User: A serine stands out in this site, the one that normally bears an acyl carrier protein's phosphopantetheine arm. What does a minibinder need to bind around it?

The target, an acyl carrier protein from Actinomycetes: MTIADIIKDILVTKLYVESSPDEIALDDHFHRDLGVDSLGFVELRYQVEEKFGISVSDDDFNPENFMSIGTLVAYIEKAQTAAVPAVK

The starting binder: SEEREERLKRRMVRAYENLVKAAKKLLEGGDEDDEENIRFVRWVLDLISDLLAILAEQIEESEDDPEEQEFYIEMYEELAEIYAELAKLLQ

Reply: That serine is the target's Ser38, and the binder meets the site with its first and second helices. All structures and binding outcomes here are computer predictions, not measurements. Each trial edits the binder and is compared with the working design, which changes only when a variant beats it.

User: The binder's Lys21, in helix 1, forms a salt bridge with the target's Asp58. Any benefit from p.Lys21Ser?

Reply: Yes, a predicted benefit, so it enters the working design. Ser21 hydrogen-bonds to Asp58, and the binder's Leu47 gains contact with the target's Phe61. A short polar side chain may let the surfaces settle closer.

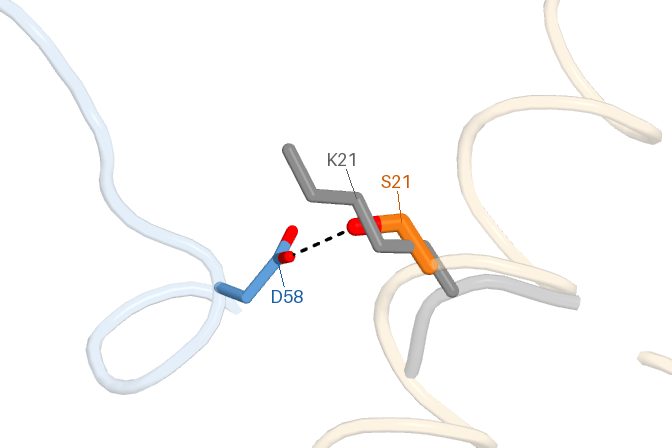
The p.Lys21Ser edit beside Asp58, with the old side chain gray, the new one orange and target residues blue. The close-ups each come from a single predicted structure, whose polar contacts are dashed; the description keeps to bonds found in a majority of the models.

User: Arg11, in helix 1, pairs with the target's Glu43 and hydrogen-bonds to its Lys14 backbone. Would p.Arg11His be preferred?

Reply: No, the working design is predicted to bind far better. Histidine only grazes the target's Leu39 and Glu43, and the new Leu47 contact disappears. A ring may fit poorly here.

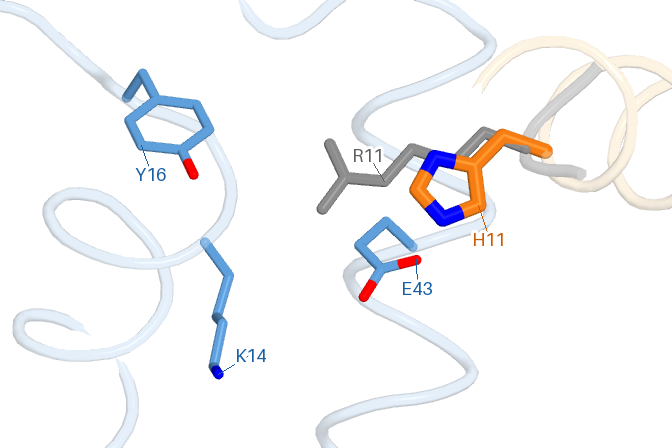
The p.Arg11His edit with target Lys14, Tyr16 and Glu43.

User: Leu47, in helix 2, rests against the target's Ser38, Phe41 and Phe61, with a backbone hydrogen bond to Ser38. True or false: p.Leu47Gln changes binding very little.

Reply: False; predicted binding deteriorates sharply. Glutamine still touches Ser38 and Phe41 but loses Phe61 and the hydrogen bond. A polar amide probably suits this greasy patch badly.

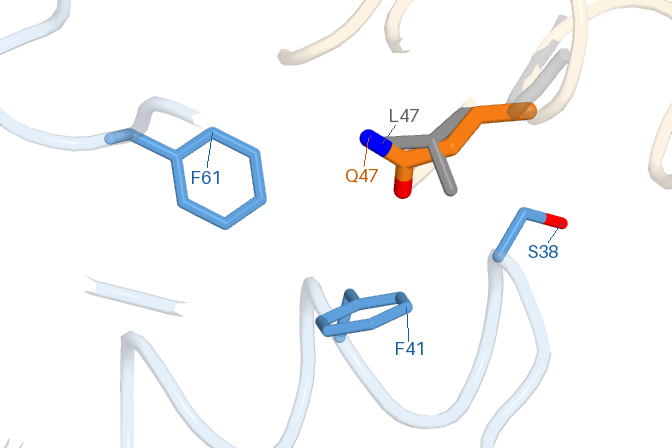
The p.Leu47Gln edit with target Ser38, Phe41 and Phe61.

User: Back at Arg11, partner of the target's Glu43, does p.Arg11Phe weaken or strengthen binding?

Reply: It weakens predicted binding, though less than histidine. Phenylalanine lies against the target's Leu39 and Glu43 without arginine's polar bonds. Again, a rigid ring seems awkward here.

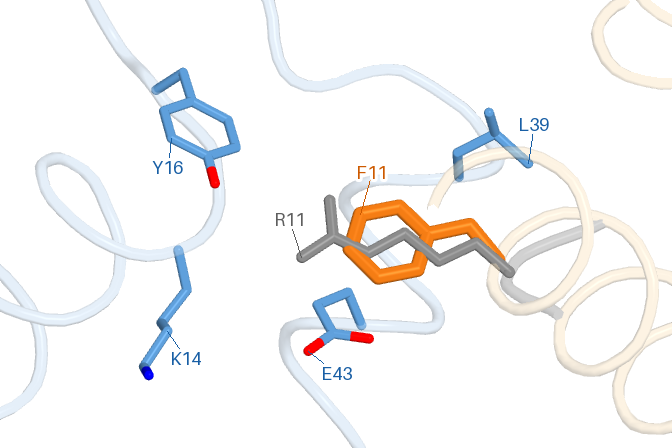
The p.Arg11Phe edit with target Lys14, Tyr16, Leu39 and Glu43.

User: Lys25, in helix 1, only brushes the target's Asp58. Any gain from p.Lys25Glu?

Reply: No predicted benefit, no harm. Glutamate sits near the target's like-charged Asp58 and Asp59, where water may soften the repulsion.

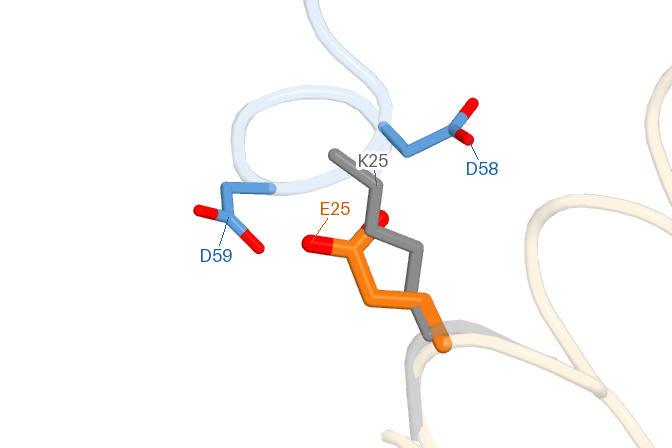
The p.Lys25Glu edit with target Asp58 and Asp59.

User: Arg14 touches the target's Val42, Tyr46 and Glu43, Ser21 and Lys25 face its Asp58, and Asp50 meets its Ser38. Would a variant with p.Arg14Met, p.Ser21Arg, p.Lys25Arg and p.Asp50Ala be preferred?

Reply: No, the working design is expected to bind better. The new arginines pair with Asp58 and Asp59, but Arg21 nears the target's positive Arg45. Met14 loses the Glu43 salt bridge, and Ala50 scarcely reaches Ser38. Any of these could contribute.

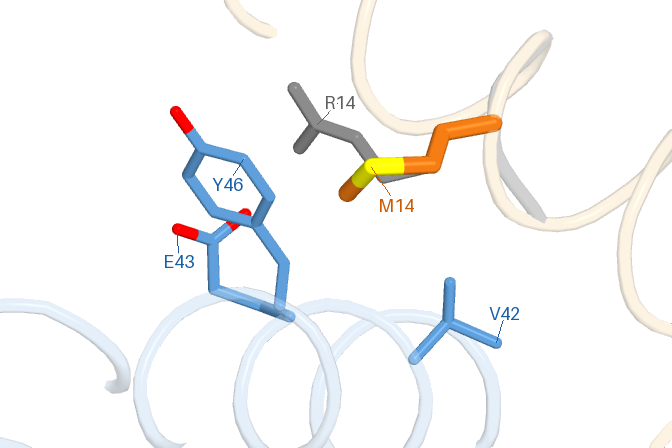
The p.Arg14Met edit with target Val42, Glu43 and Tyr46.

User: Asn18 touches the target's Val42 and hydrogen-bonds to its Arg45, Lys25 skims its Asp58, and Lys24 and Asp46 have no steady partner. True or false: p.Asn18Thr, p.Lys24Asn, p.Lys25Met and p.Asp46Trp together change little.

Reply: False; predicted binding improves, and all four are kept. Thr18 meets the target's Val42 and Phe61, Met25 its Asp58 and Asp59, and Trp46 its His31, Asp37 and Phe41; Asn24 stays free. The binder's Asp50 and Leu51 gain hydrogen bonds to Ser38 as Leu47 loses its own. Burying more surface may help, but no single edit can take the credit.

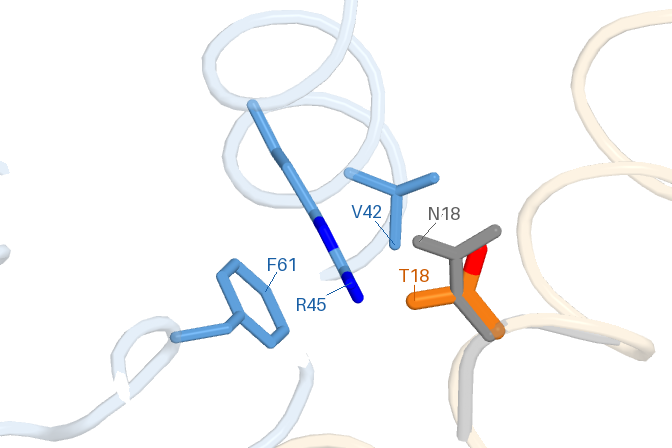
The p.Asn18Thr edit with target Val42, Arg45 and Phe61.

User: Arg39, in helix 2, forms a salt bridge with the target's Glu64. Does p.Arg39Lys weaken or strengthen binding?

Reply: Neither; the prediction is steady. Lysine drops the bridge and just skims the target's Pro63, so that pairing seems dispensable.

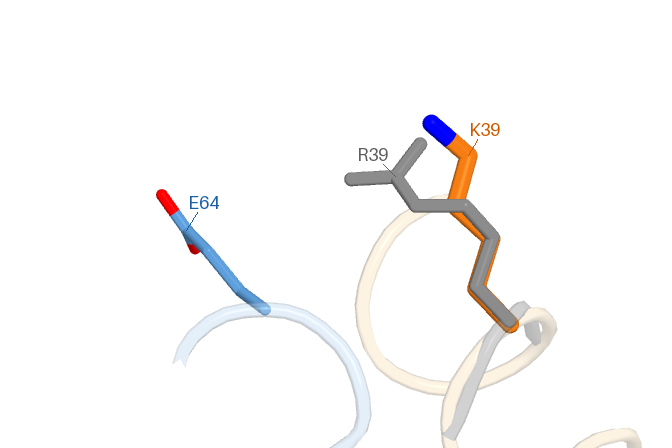
The p.Arg39Lys edit with target Glu64.

User: Arg7 grazes the target's Tyr16, Met25 lies on its Asp58 and Asp59, Trp46 covers its His31, Asp37 and Phe41, and the binder's loop residue Glu63 has no partner. Any benefit from p.Arg7Glu, p.Met25Lys, p.Trp46Phe and p.Glu63Ser?

Reply: None; the set is a predicted liability. Phe46 keeps only His31, Lys25 only Asp58, and Glu7 and Ser63 make no steady contact. The smaller ring is a plausible cause, though untested alone.

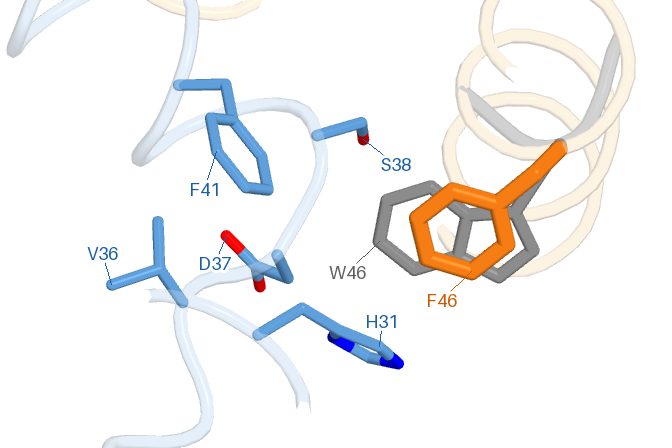
The p.Trp46Phe edit with target His31, Asp37 and Phe41.

User: Ala15 touches the target's Val42, Leu19 brushes its Phe61, Asp50 and Leu51 hydrogen-bond to its Ser38, and Leu51 also meets its Leu39. Would p.Ala15Ser, p.Leu19Ala, p.Asp50Glu and p.Leu51Gln together be preferred?

Reply: No, the working design is predicted to bind far better. The variant cannot be placed reliably, so its contacts are unknown. Lost hydrophobic surface may be responsible.

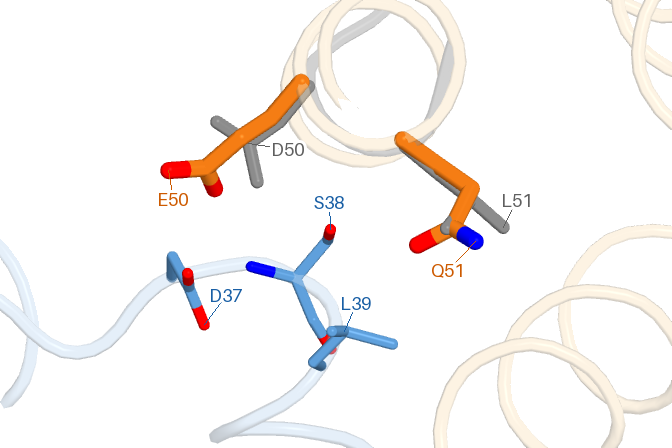
The p.Asp50Glu and p.Leu51Gln edits, laid onto the earlier design's pose, with target Asp37, Ser38 and Leu39.

User: Leu47 still nestles against the target's Ser38, Phe41 and Phe61. True or false: p.Leu47Tyr changes binding very little.

Reply: False; predicted binding falls steeply, leaving no trustworthy arrangement to inspect. Together with glutamine, this suggests the spot needs both leucine's size and its nonpolar character.

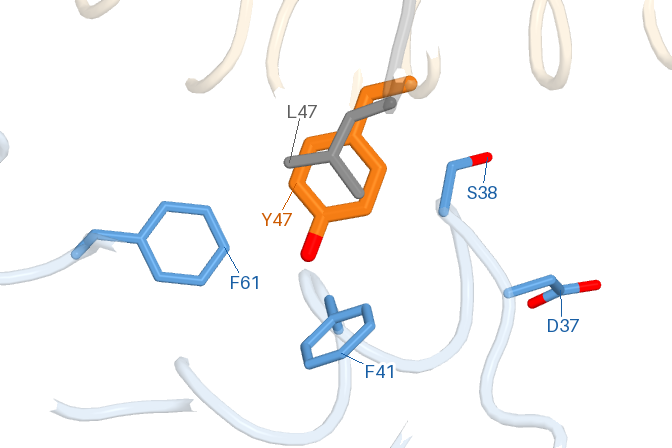
The p.Leu47Tyr edit with target Ser38, Phe41 and Phe61.

User: Met25 lies across the target's Asp58 and Asp59. Does p.Met25Thr weaken or strengthen binding?

Reply: Neither, as modelled. Threonine gives up Asp59 but hydrogen-bonds to Asp58. The position appears tolerant, and Met25 stays.

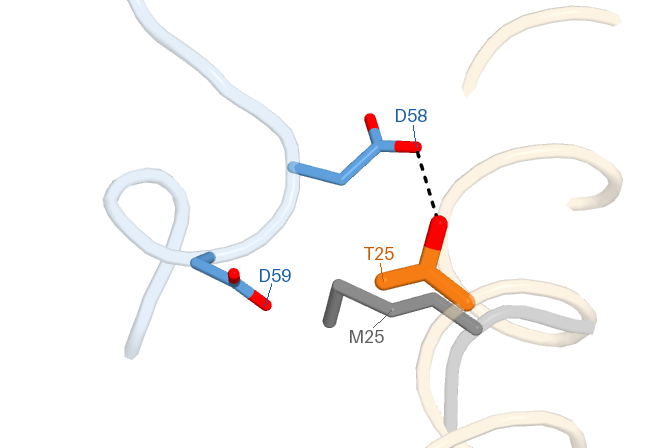
The p.Met25Thr edit with target Asp58 and Asp59.

User: Arg7 skims the target's Tyr16, Arg11 pairs with its Glu43, Phe40 covers its Asp59 and Phe61 through Pro63, and Asp50 bonds to its Ser38. Any gain from p.Arg7Pro, p.Arg11Glu, p.Phe40Trp and p.Asp50Glu?

Reply: None; they are a predicted liability. Trp40 adds a hydrogen bond to the Phe61 backbone, but Pro7 has no partner, Glu11 trades Glu43 for the target's Leu39, and Glu50 bonds only to Ser38's backbone. The binder's Met12 and Leu51 both leave Leu39, which may outweigh the added bond.

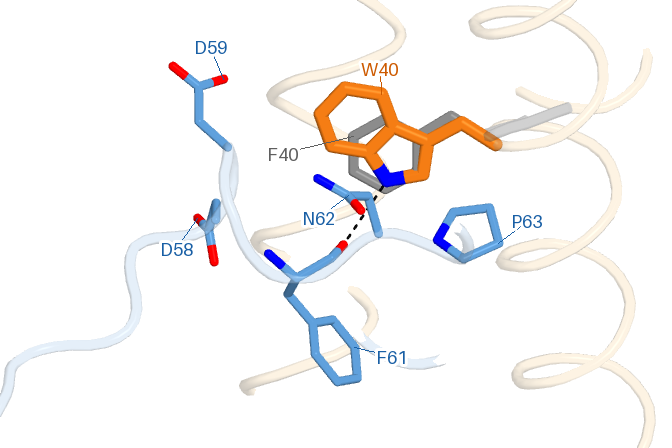
The p.Phe40Trp edit with target Asp59, Phe61, Asn62 and Pro63.

User: Ala15 meets the target's Val42 and Arg39 its Glu64. Trp43 and Leu47 share its Phe41 and Phe61, with Trp43 also reaching Asn62, Pro63 and Phe66. Would p.Ala15Ser, p.Arg39Lys, p.Trp43Leu and p.Leu47Phe together be preferred?

Reply: No, the working design is expected to bind far better, and the variant's placement is uncertain. Since p.Arg39Lys was harmless alone, the reshaped hydrophobic center is a likelier culprit.

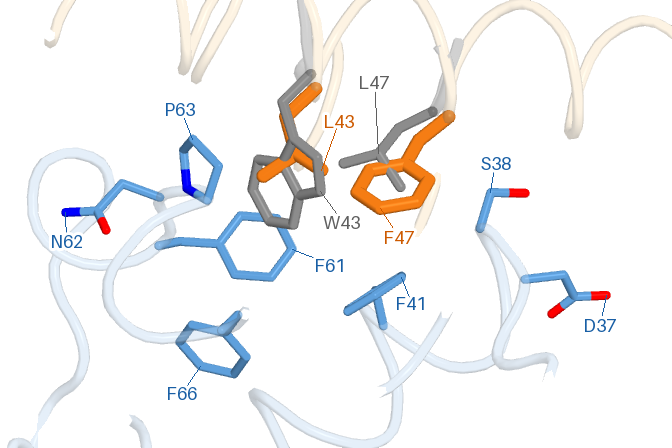
The p.Trp43Leu and p.Leu47Phe edits, laid onto the earlier design's pose, with target Phe41, Phe61, Pro63 and Phe66.

User: Leu19 grazes the target's Phe61, Met25 touches its Asp58 and Asp59, Glu36 sits near its like-charged Glu64, and Trp46 spans its His31, Asp37 and Phe41. True or false: p.Leu19Phe, p.Met25Ile, p.Glu36Ser and p.Trp46His change little.

Reply: False; computed binding deteriorates greatly. Ser36 hydrogen-bonds to Glu64 and Phe19 reaches the target's Ser38 and Val42, but Ile25 keeps only Asp58 and His46 only His31. The binder's Leu51 also loses its contacts. Crowding by Phe19 or the smaller ring at 46 could be responsible.

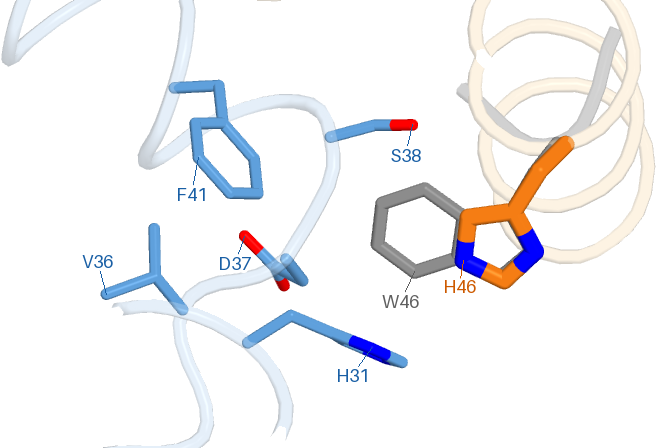
The p.Trp46His edit with target His31, Asp37 and Phe41.

User: Arg11 still pairs with the target's Glu43. Does p.Arg11Gly weaken or strengthen binding?

Reply: Neither; predicted binding holds, although glycine merely brushes the target's Leu39. The salt bridge therefore looks optional in this design, and the rings tried earlier probably hurt through poor fit, though the contacts don't show how.

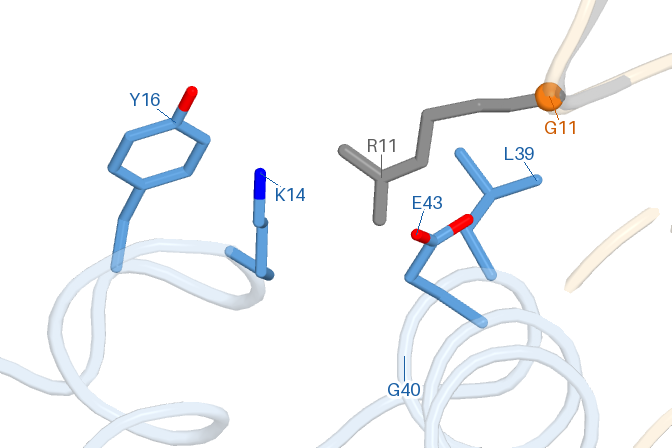
The p.Arg11Gly edit with target Lys14, Leu39 and Glu43.

User: Leu51, in helix 2, touches the target's Leu39 and hydrogen-bonds to its Ser38 through the backbone. Any benefit from p.Leu51Pro?

Reply: None; it is a predicted liability. Proline hardly reaches either residue, and the binder's Asp50 loses its bond to the Ser38 backbone. Lacking an amide hydrogen, proline may distort the helix here.

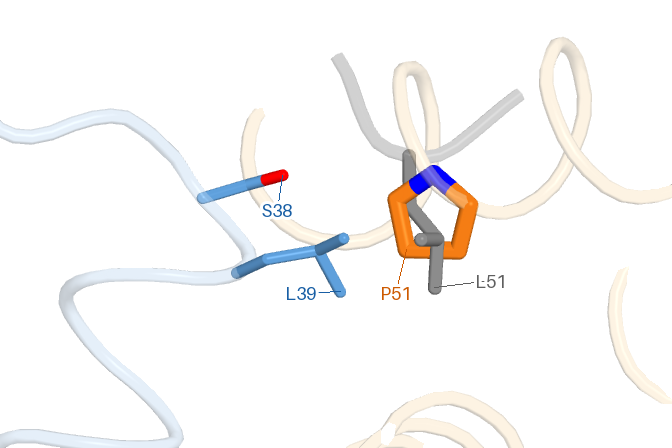
The p.Leu51Pro edit with target Ser38 and Leu39.

User: With Leu51 again facing the target's Ser38 and Leu39, would p.Leu51Tyr be preferred?

Reply: No; neither is predicted to bind better. Tyrosine keeps both the backbone bond and the Leu39 contact, suggesting room for a larger side chain.

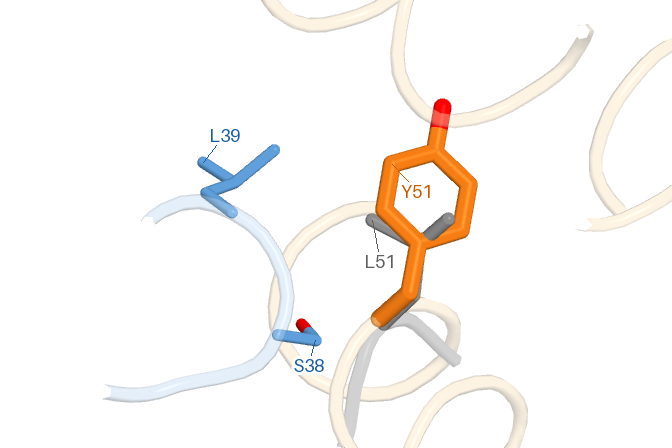
The p.Leu51Tyr edit with target Ser38 and Leu39.

User: Which design is best overall?

Reply: The one carrying p.Asn18Thr, p.Lys21Ser, p.Lys24Asn, p.Lys25Met and p.Asp46Trp. It has a confidently modelled interface and is predicted to bind far better than the start.

Its sequence: SEEREERLKRRMVRAYETLVSAANMLLEGGDEDDEENIRFVRWVLWLISDLLAILAEQIEESEDDPEEQEFYIEMYEELAEIYAELAKLLQ

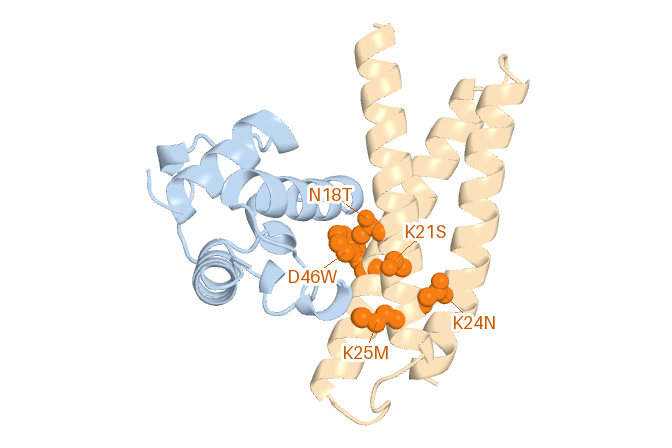
The final complex, with the target pale blue, the binder pale orange and the changed side chains as orange spheres.

User: So what does this target want from a binder?

Reply: The predictions favor a closely fitted hydrophobic center, with the binder's Phe40, Trp43 and Leu47 covering the target's surface around Phe41 and Phe61. Leucine at 47 has the clearest support; tryptophan at 43 and 46 is supported only by combined edits.

Around the target's Ser38 and Leu39, they favor an intact helix, with hydrogen bonds from the binder's Asp50 and a leucine or tyrosine at 51. On helix 1, Met12 meets the target's Leu39, and Arg14, Ala15 and Thr18 line its Val42. Serine at 21 is preferred to lysine opposite the target's Asp58.

Salt bridges from binder positions 11, 25 and 39 appear optional. The predictions argue against glutamine or tyrosine at 47, histidine or phenylalanine at 11, and proline at 51.